The target was a single-stranded DNA-binding protein from Pricia, possibly just one domain of it, and the binder was a 113-residue nanobody (VHH).

Target sequence: MNAIKNRVQLIGNLGQDPEIVTLESGSKLARFSLATSDYYKNVKGEKVEDTQWHNIVAWGKTAEIVESYLTKGKQVAVEGKLIHRSYENTEGEKKYTTEIRCNELLMLGK

Starting nanobody: EVQLVESGGGVVQPGGSLRLSCVASRITVSDYAMAWYRQTPGNQRDWLATIFRDGATYYADSVKGRFTVSRDNAKNTVYLQMNSLRPEDTALYYCRDFRDDYWGQGTLVTVSS

Modelled complex:
């Protein structure tokens, strides 16, 4: 099964309302940020929160679900694959981004 | 209320370049996704490129590698740099504000020898 080669699973909360773009033939492209939090104890025994932010992109039917149901603060489970992209800006500088292309989305709680 | 004004269109030979501008008023272009579309007579508007508020860009396969979307926040302007133009790129070009679904007036690009 090819799913194991590049698979990401995250549970977290949306940081902002998603952005939605309509493509040709009416299909959708959606983008949002997802916060995941972990906790650990420091050397003094105090709980410390470690929050990571992830860029999520969705296409087609998954993007339509994002458009219809997701807003800032919603908790979701995302399954997808990790994409590392680079591009050059108009000044010739190479820029890098990491995003998750969402294959499956499950709204959680609330 | 919201206004988007496209400019920079014109007549150019195949292989040439143009830069289109979309000047916005009453919105801040860096706060929203902004997109470029084009339309030929009798056809639907085709999506070309999007720049999201965080700066991430996406392109239709037909223009990837030839077109670049960017913005200048100080001028409240979104650009479409078009290189290696082909006759099939002849169209009326529009920019769009994602949030309000607002269309500009369009700027005509003609690519002919």
């Amino acid at each position: 099964m090819n799913a194991i080669k590049n698979r990401v699973q995250l549970i977290g909360n949306l940081g902002q309302d998603p952005e939605i773009v309509t493509l040709e033939s009416g299909s959708k492209l959606a983008r949002f940020s997802l916060a995941t939090s972990d906790y650990y104890k420091n050397v003094k025994g105090e709980k410390v929160e470690d929050t990571q932010w992830h860029n999520i992109v969705a296409w087609g039917k998954t993007a339509e679900i994002v458009e219809s149901y997701l807003t800032k603060g919603k908790q979701v489970a995302v399954e997808g694959k990790l994409i590392h992209r680079s591009y050059e800006n108009t000044e010739g500088e190479k820029k890098y981004t990491t995003e998750i292309r969402c294959n499956e989305l499950l709204m959680l709680g609330k | 209320e919201v206004q988007l004004v496209e400019s920079g269109g014109g007549v150019v030979q195949p292989g040439g370049s143009l830069r289109l501008s979309c000047v916005a008023s009453r919105i801040t272009v860096s706060d929203y996704a902004m997109a470029w579309y084009r339309q030929t007579p009798g056809n639907q508007r085709d999506w070309l490129a999007t720049i999201f508020r965080d700066g991430a860009t996406y392109y239709a396969d037909s223009v990837k590698g030839r077109f670049t979307v960017s913005r200048d926040n100080a001028k409240n302007t979104v650009y479409l740099q078009m290189n290696s133009l082909r006759p099939e790129d002849t169209a009326l070009y529009y920019c769009r504000d994602f949030r309000d679904d607002y269309w500009g007036q369009g700027t005509l690009v003609t690519v002919s020898s």

The site lay mostly on β-strands. It combined the target's nonpolar V21, L23, L29 and W59 with charged residues such as E19, R31, R85 and E99. The nanobody met it through all three complementarity-determining regions (CDRs) and part of its framework. Numbering is sequential along each chain rather than by an antibody scheme.

Each trial made one mutation in the parent, the best nanobody up to that point. All structures and changes in binding described here were computed, and none was measured.

## Trial 1: F98D

F98D, in CDR3, made predicted binding stronger. Phenylalanine had packed against the target's E19 and I20, whereas aspartate put a negative charge near E19, and the binder's A56 also lost its packing on the target's R31. These contacts did not explain the gain. The variant became the parent.

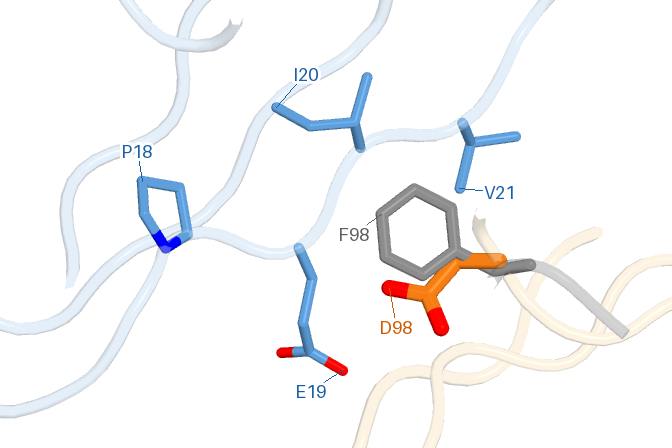
F98D beside the target's E19, I20 and V21, with the old side chain gray, the new one orange and target residues blue. In every panel, a dashed line is a polar contact in that particular model; the text goes by what most predictions agree on, which may be fewer bonds.

## Trial 2: D54G

With D54G in CDR2, predicted binding was much weaker, and no reliable pose emerged. The aspartate had formed a salt bridge with the target's R31. Glycine has no side chain to pair with arginine, so losing that bridge was a likely cause.

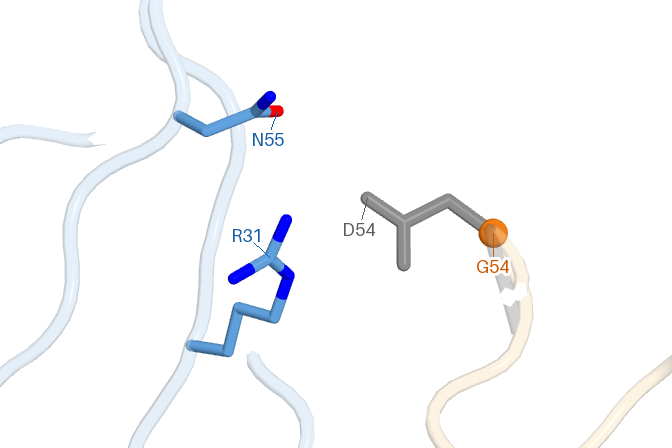
D54G laid onto the parent's pose, near the target's R31 and N55.

## Trial 3: G55I

The CDR2 mutation G55I gave far weaker predicted binding and an uncertain pose. Glycine had only grazed the target's Y87, leaving little contact to lose. Isoleucine branches at its β-carbon, close to the backbone, and may have been incompatible with the loop's shape.

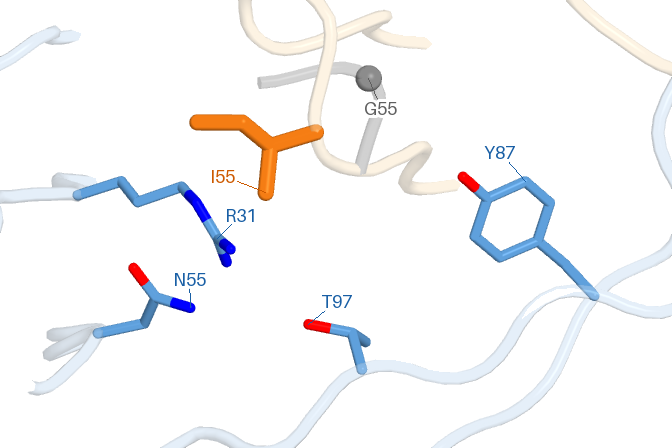
G55I superimposed on the parent's pose, with the target's R31, N55, Y87 and T97.

## Trial 4: Y58D

Predicted binding became much weaker with Y58D, also in CDR2, and the binder could not be placed confidently. Tyrosine had packed on the target's L29, V57, W59 and R85 and hydrogen-bonded to R31 and E99. A short, charged aspartate probably could neither cover that surface nor suit the acidic E99.

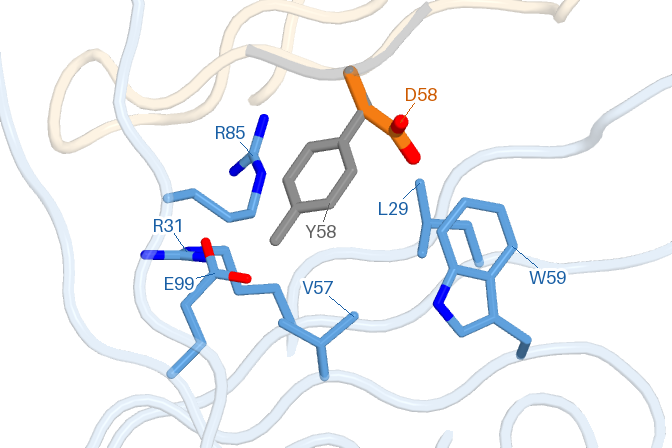
Y58D laid onto the parent's pose, among the target's L29, R31, V57, W59, R85 and E99.

## Trial 5: D98N

D98N left predicted binding about the same. Neutral asparagine removed the like-charge pairing with the target's E19 and lightly touched E19 and I20, while the binder's A56 regained its packing on R31. Charge at this CDR3 position apparently mattered little. The parent kept D98.

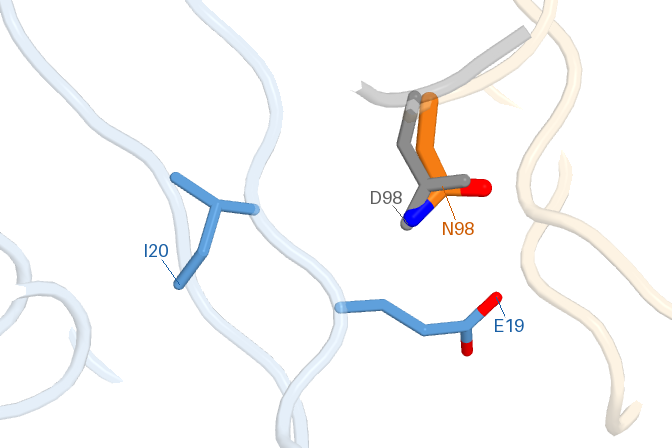
D98N next to the target's E19 and I20.

## Trial 6: D54Y

D54Y led to far weaker predicted binding, with no dependable pose. Tyrosine, like glycine, could not supply the salt bridge to the target's R31. The shared result for a tiny and a large replacement suggested that the negative charge was what mattered.

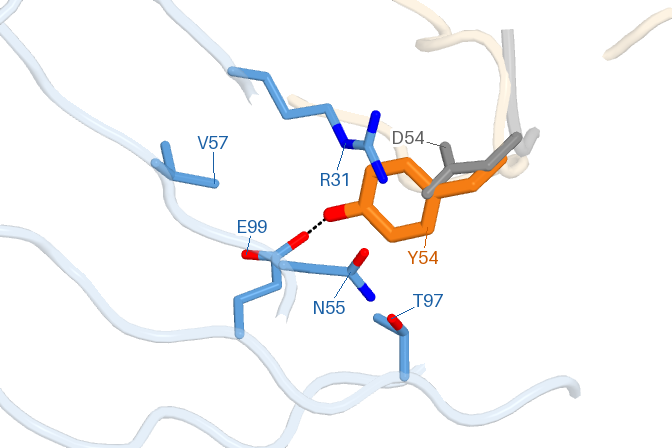
D54Y with the target's R31, N55, V57, T97 and E99.

## Trial 7: Y32K

In CDR1, Y32K made predicted binding weaker. Both side chains only brushed the target's E19, and lysine formed no salt bridge with it. Elsewhere, the binder's Y58 lost its packing on the target's V57, and its D98 no longer lay near E19. Tyrosine may have helped indirectly, by supporting the loops.

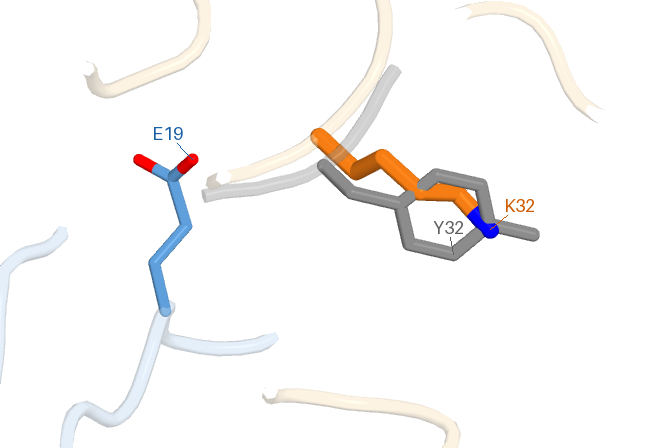
Y32K beside the target's E19.

## Trial 8: A33M

Much weaker predicted binding followed A33M in CDR1, and the pose was unreliable. Alanine had packed on the target's E19 and hydrogen-bonded to it through the backbone. So close an approach probably left no room for methionine's longer side chain.

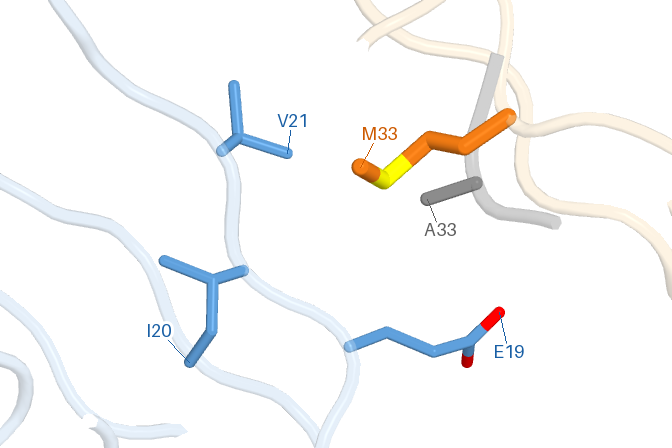
A33M near the target's E19, I20 and V21.

## Trial 9: F52R

With F52R in CDR2, predicted binding was far weaker and the binder's placement was in doubt. The phenylalanine ring had rested against the target's E19, V21, L29 and R31. Arginine presumably matched the nonpolar residues poorly and brought a positive charge close to R31.

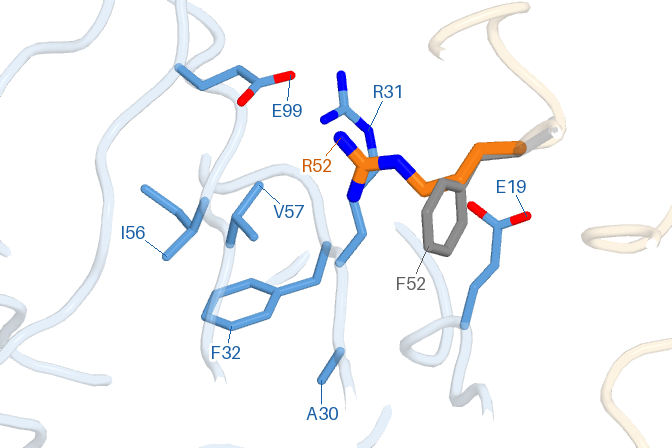
F52R overlaid on the parent's pose, with target residues including E19, R31, V57 and E99.

## Trial 10: G55Q

Predicted binding was essentially unchanged by G55Q. Glutamine, like glycine, made only marginal contact with the target's Y87. This CDR2 position could therefore hold a side chain, which suggested that isoleucine's difficulty lay in its branching or nonpolar character. G55 stayed.

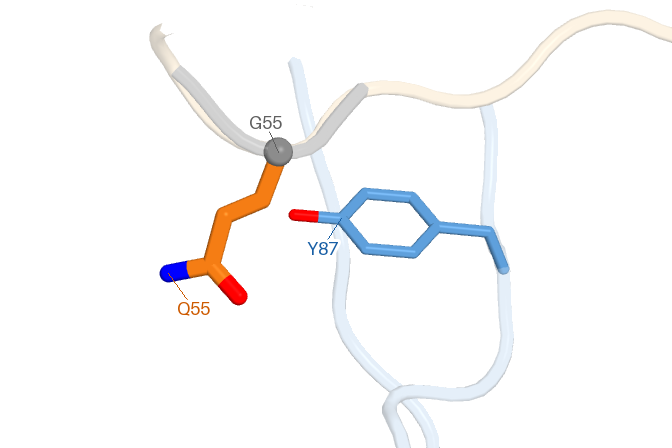
G55Q beside the target's Y87.

## Trial 11: T57N

T57N, in CDR2, made no appreciable difference to predicted binding. The backbone hydrogen bond to the target's R85 survived, as it need not depend on the side chain. Asparagine added packing on the target's Y87, but that was evidently not enough, and the parent kept T57.

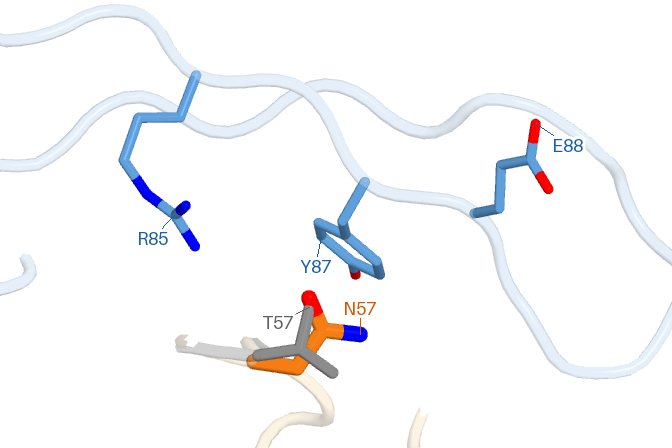
T57N with the target's R85, Y87 and E88.

## Trial 12: Y32V

Y32V resulted in weaker predicted binding. Valine skimmed the target's E19 just as tyrosine had, so direct contacts did not account for the loss. With both a charged and a nonpolar replacement faring worse, a structural role for the ring in CDR1 seemed plausible.

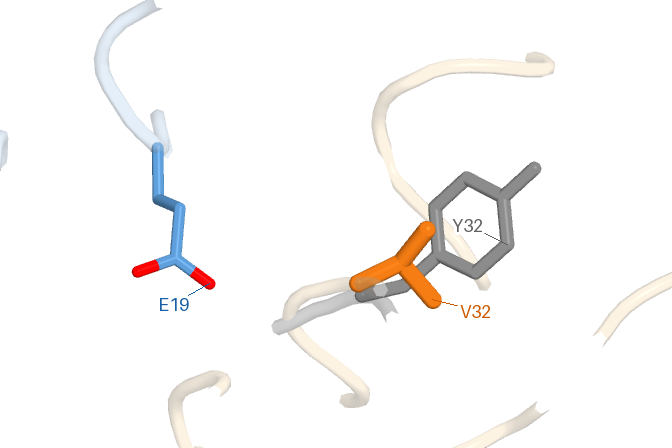
Y32V near the target's E19.

## Trial 13: R99S

Predicted binding was weaker with the CDR3 mutation R99S. Arginine had made a glancing contact with the target's I20, and serine made no lasting contact at all. That small difference explained little, though the positive charge may have helped to offset nearby acidic residues.

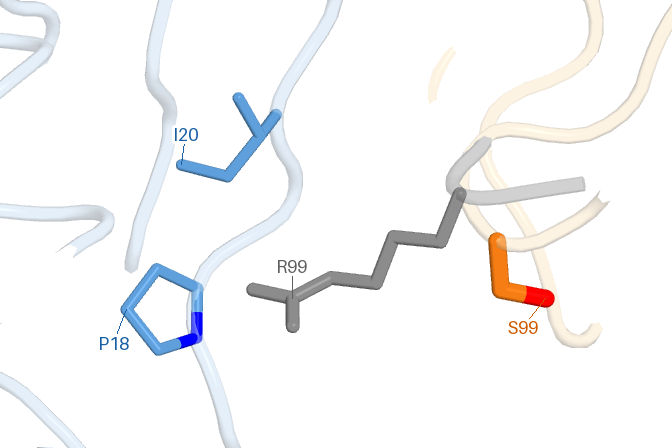
R99S with the target's P18 and I20.

## Trial 14: A56V

A56V, in CDR2, gave stronger predicted binding. Alanine had only just reached the target's R31, R85, Y87 and E99, whereas valine packed on R31, Y87 and T97. Its two extra methyl groups probably filled spare room, outweighing the loss of the binder Y58's hydrogen bond to R31 and packing on the target's V57. The new parent carried F98D and A56V.

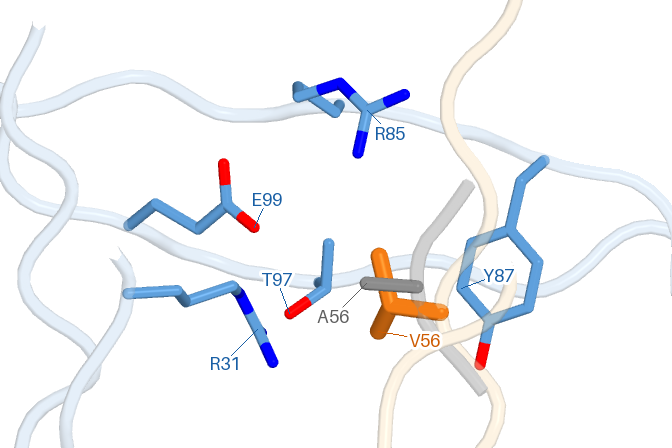
A56V among the target's R31, R85, Y87, T97 and E99.

## Trial 15: D100Y

After D100Y in CDR3, predicted binding stayed much as it was. Neither residue kept up any contact with the target, which probably explained why so large a chemical change had so little effect. The mutation was not carried forward.

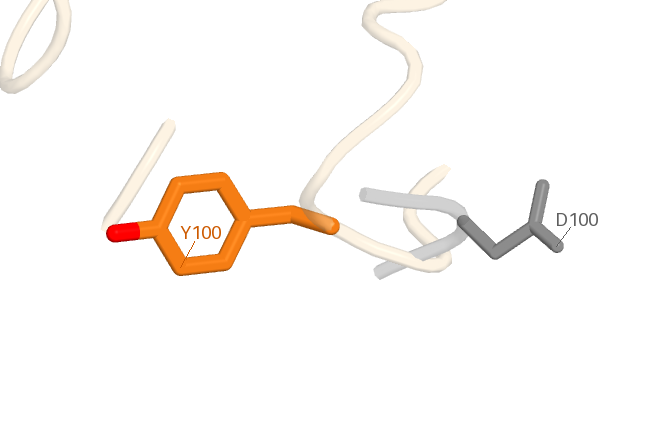
D100Y, with the parent laid onto the new pose and no target residue close enough to draw.

## Trial 16: T57L

With T57L, predicted binding was stronger. Leucine kept the backbone hydrogen bond to the target's R85 and packed on Y87 and N89. The binder's Y59 gained a hydrogen bond to the backbone of the target's E88, and framework T68 packed on N89 and hydrogen-bonded to T90. Meanwhile, the binder's S70 lost its packing on T90, and its D46 no longer lay near the target's like-charged E24.

Asparagine had also reached Y87 without benefit, so leucine's nonpolar bulk and the added contacts around N89 were likelier reasons for the gain. T57L was kept.

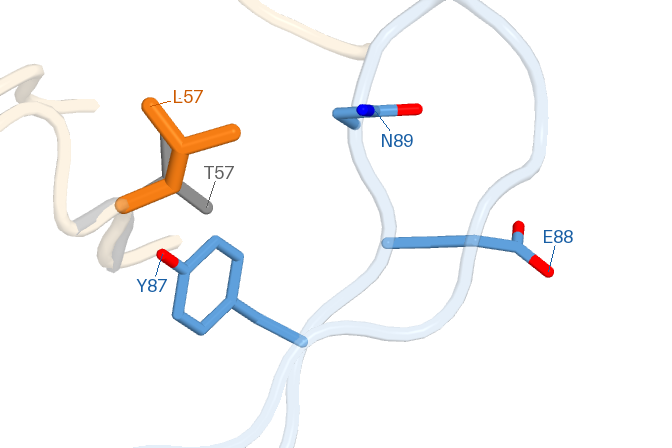
T57L against the target's Y87, E88 and N89.

## What the target wants

The best design combined F98D, A56V and T57L. Its predicted binding was much stronger than that of the starting nanobody, and its interface was modelled with confidence.

Final nanobody: EVQLVESGGGVVQPGGSLRLSCVASRITVSDYAMAWYRQTPGNQRDWLATIFRDGVLYYADSVKGRFTVSRDNAKNTVYLQMNSLRPEDTALYYCRDDRDDYWGQGTLVTVSS

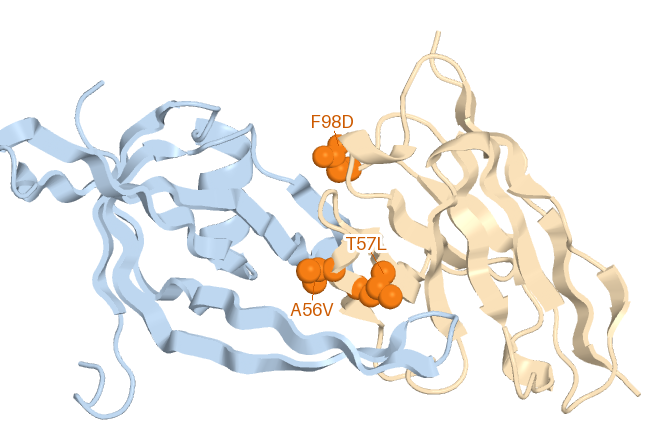
The whole final complex, with the target pale blue, the binder pale orange and side chains that differ from the start as orange spheres.

The predictions favored an interface carried mainly by the binder's CDR2. They preferred aromatic F52 over the target's V21 and L29, acidic D54 opposite R31, and Y58 packed on L29, W59 and R85 with a hydrogen bond to E99. Moderately sized nonpolar side chains, valine at 56 and leucine at 57, suited the surface around the target's Y87. The binder's R53 bonded to the target's Q16, D17 and E19, and framework Y37 and W47 met the stretch from V21 to L23, but these binder positions were never varied.

Outside CDR2, the predictions favored a small alanine at binder position 33 against the target's E19, along with Y32 and R99 despite their sparse contacts. Aspartate and asparagine served about equally at 98, and position 100 tolerated tyrosine. The changes to avoid, as modelled, were added bulk at 33, a charged residue in place of the ring at 52 or 58, loss of the acid at 54, and isoleucine at 55, where glycine or glutamine fitted.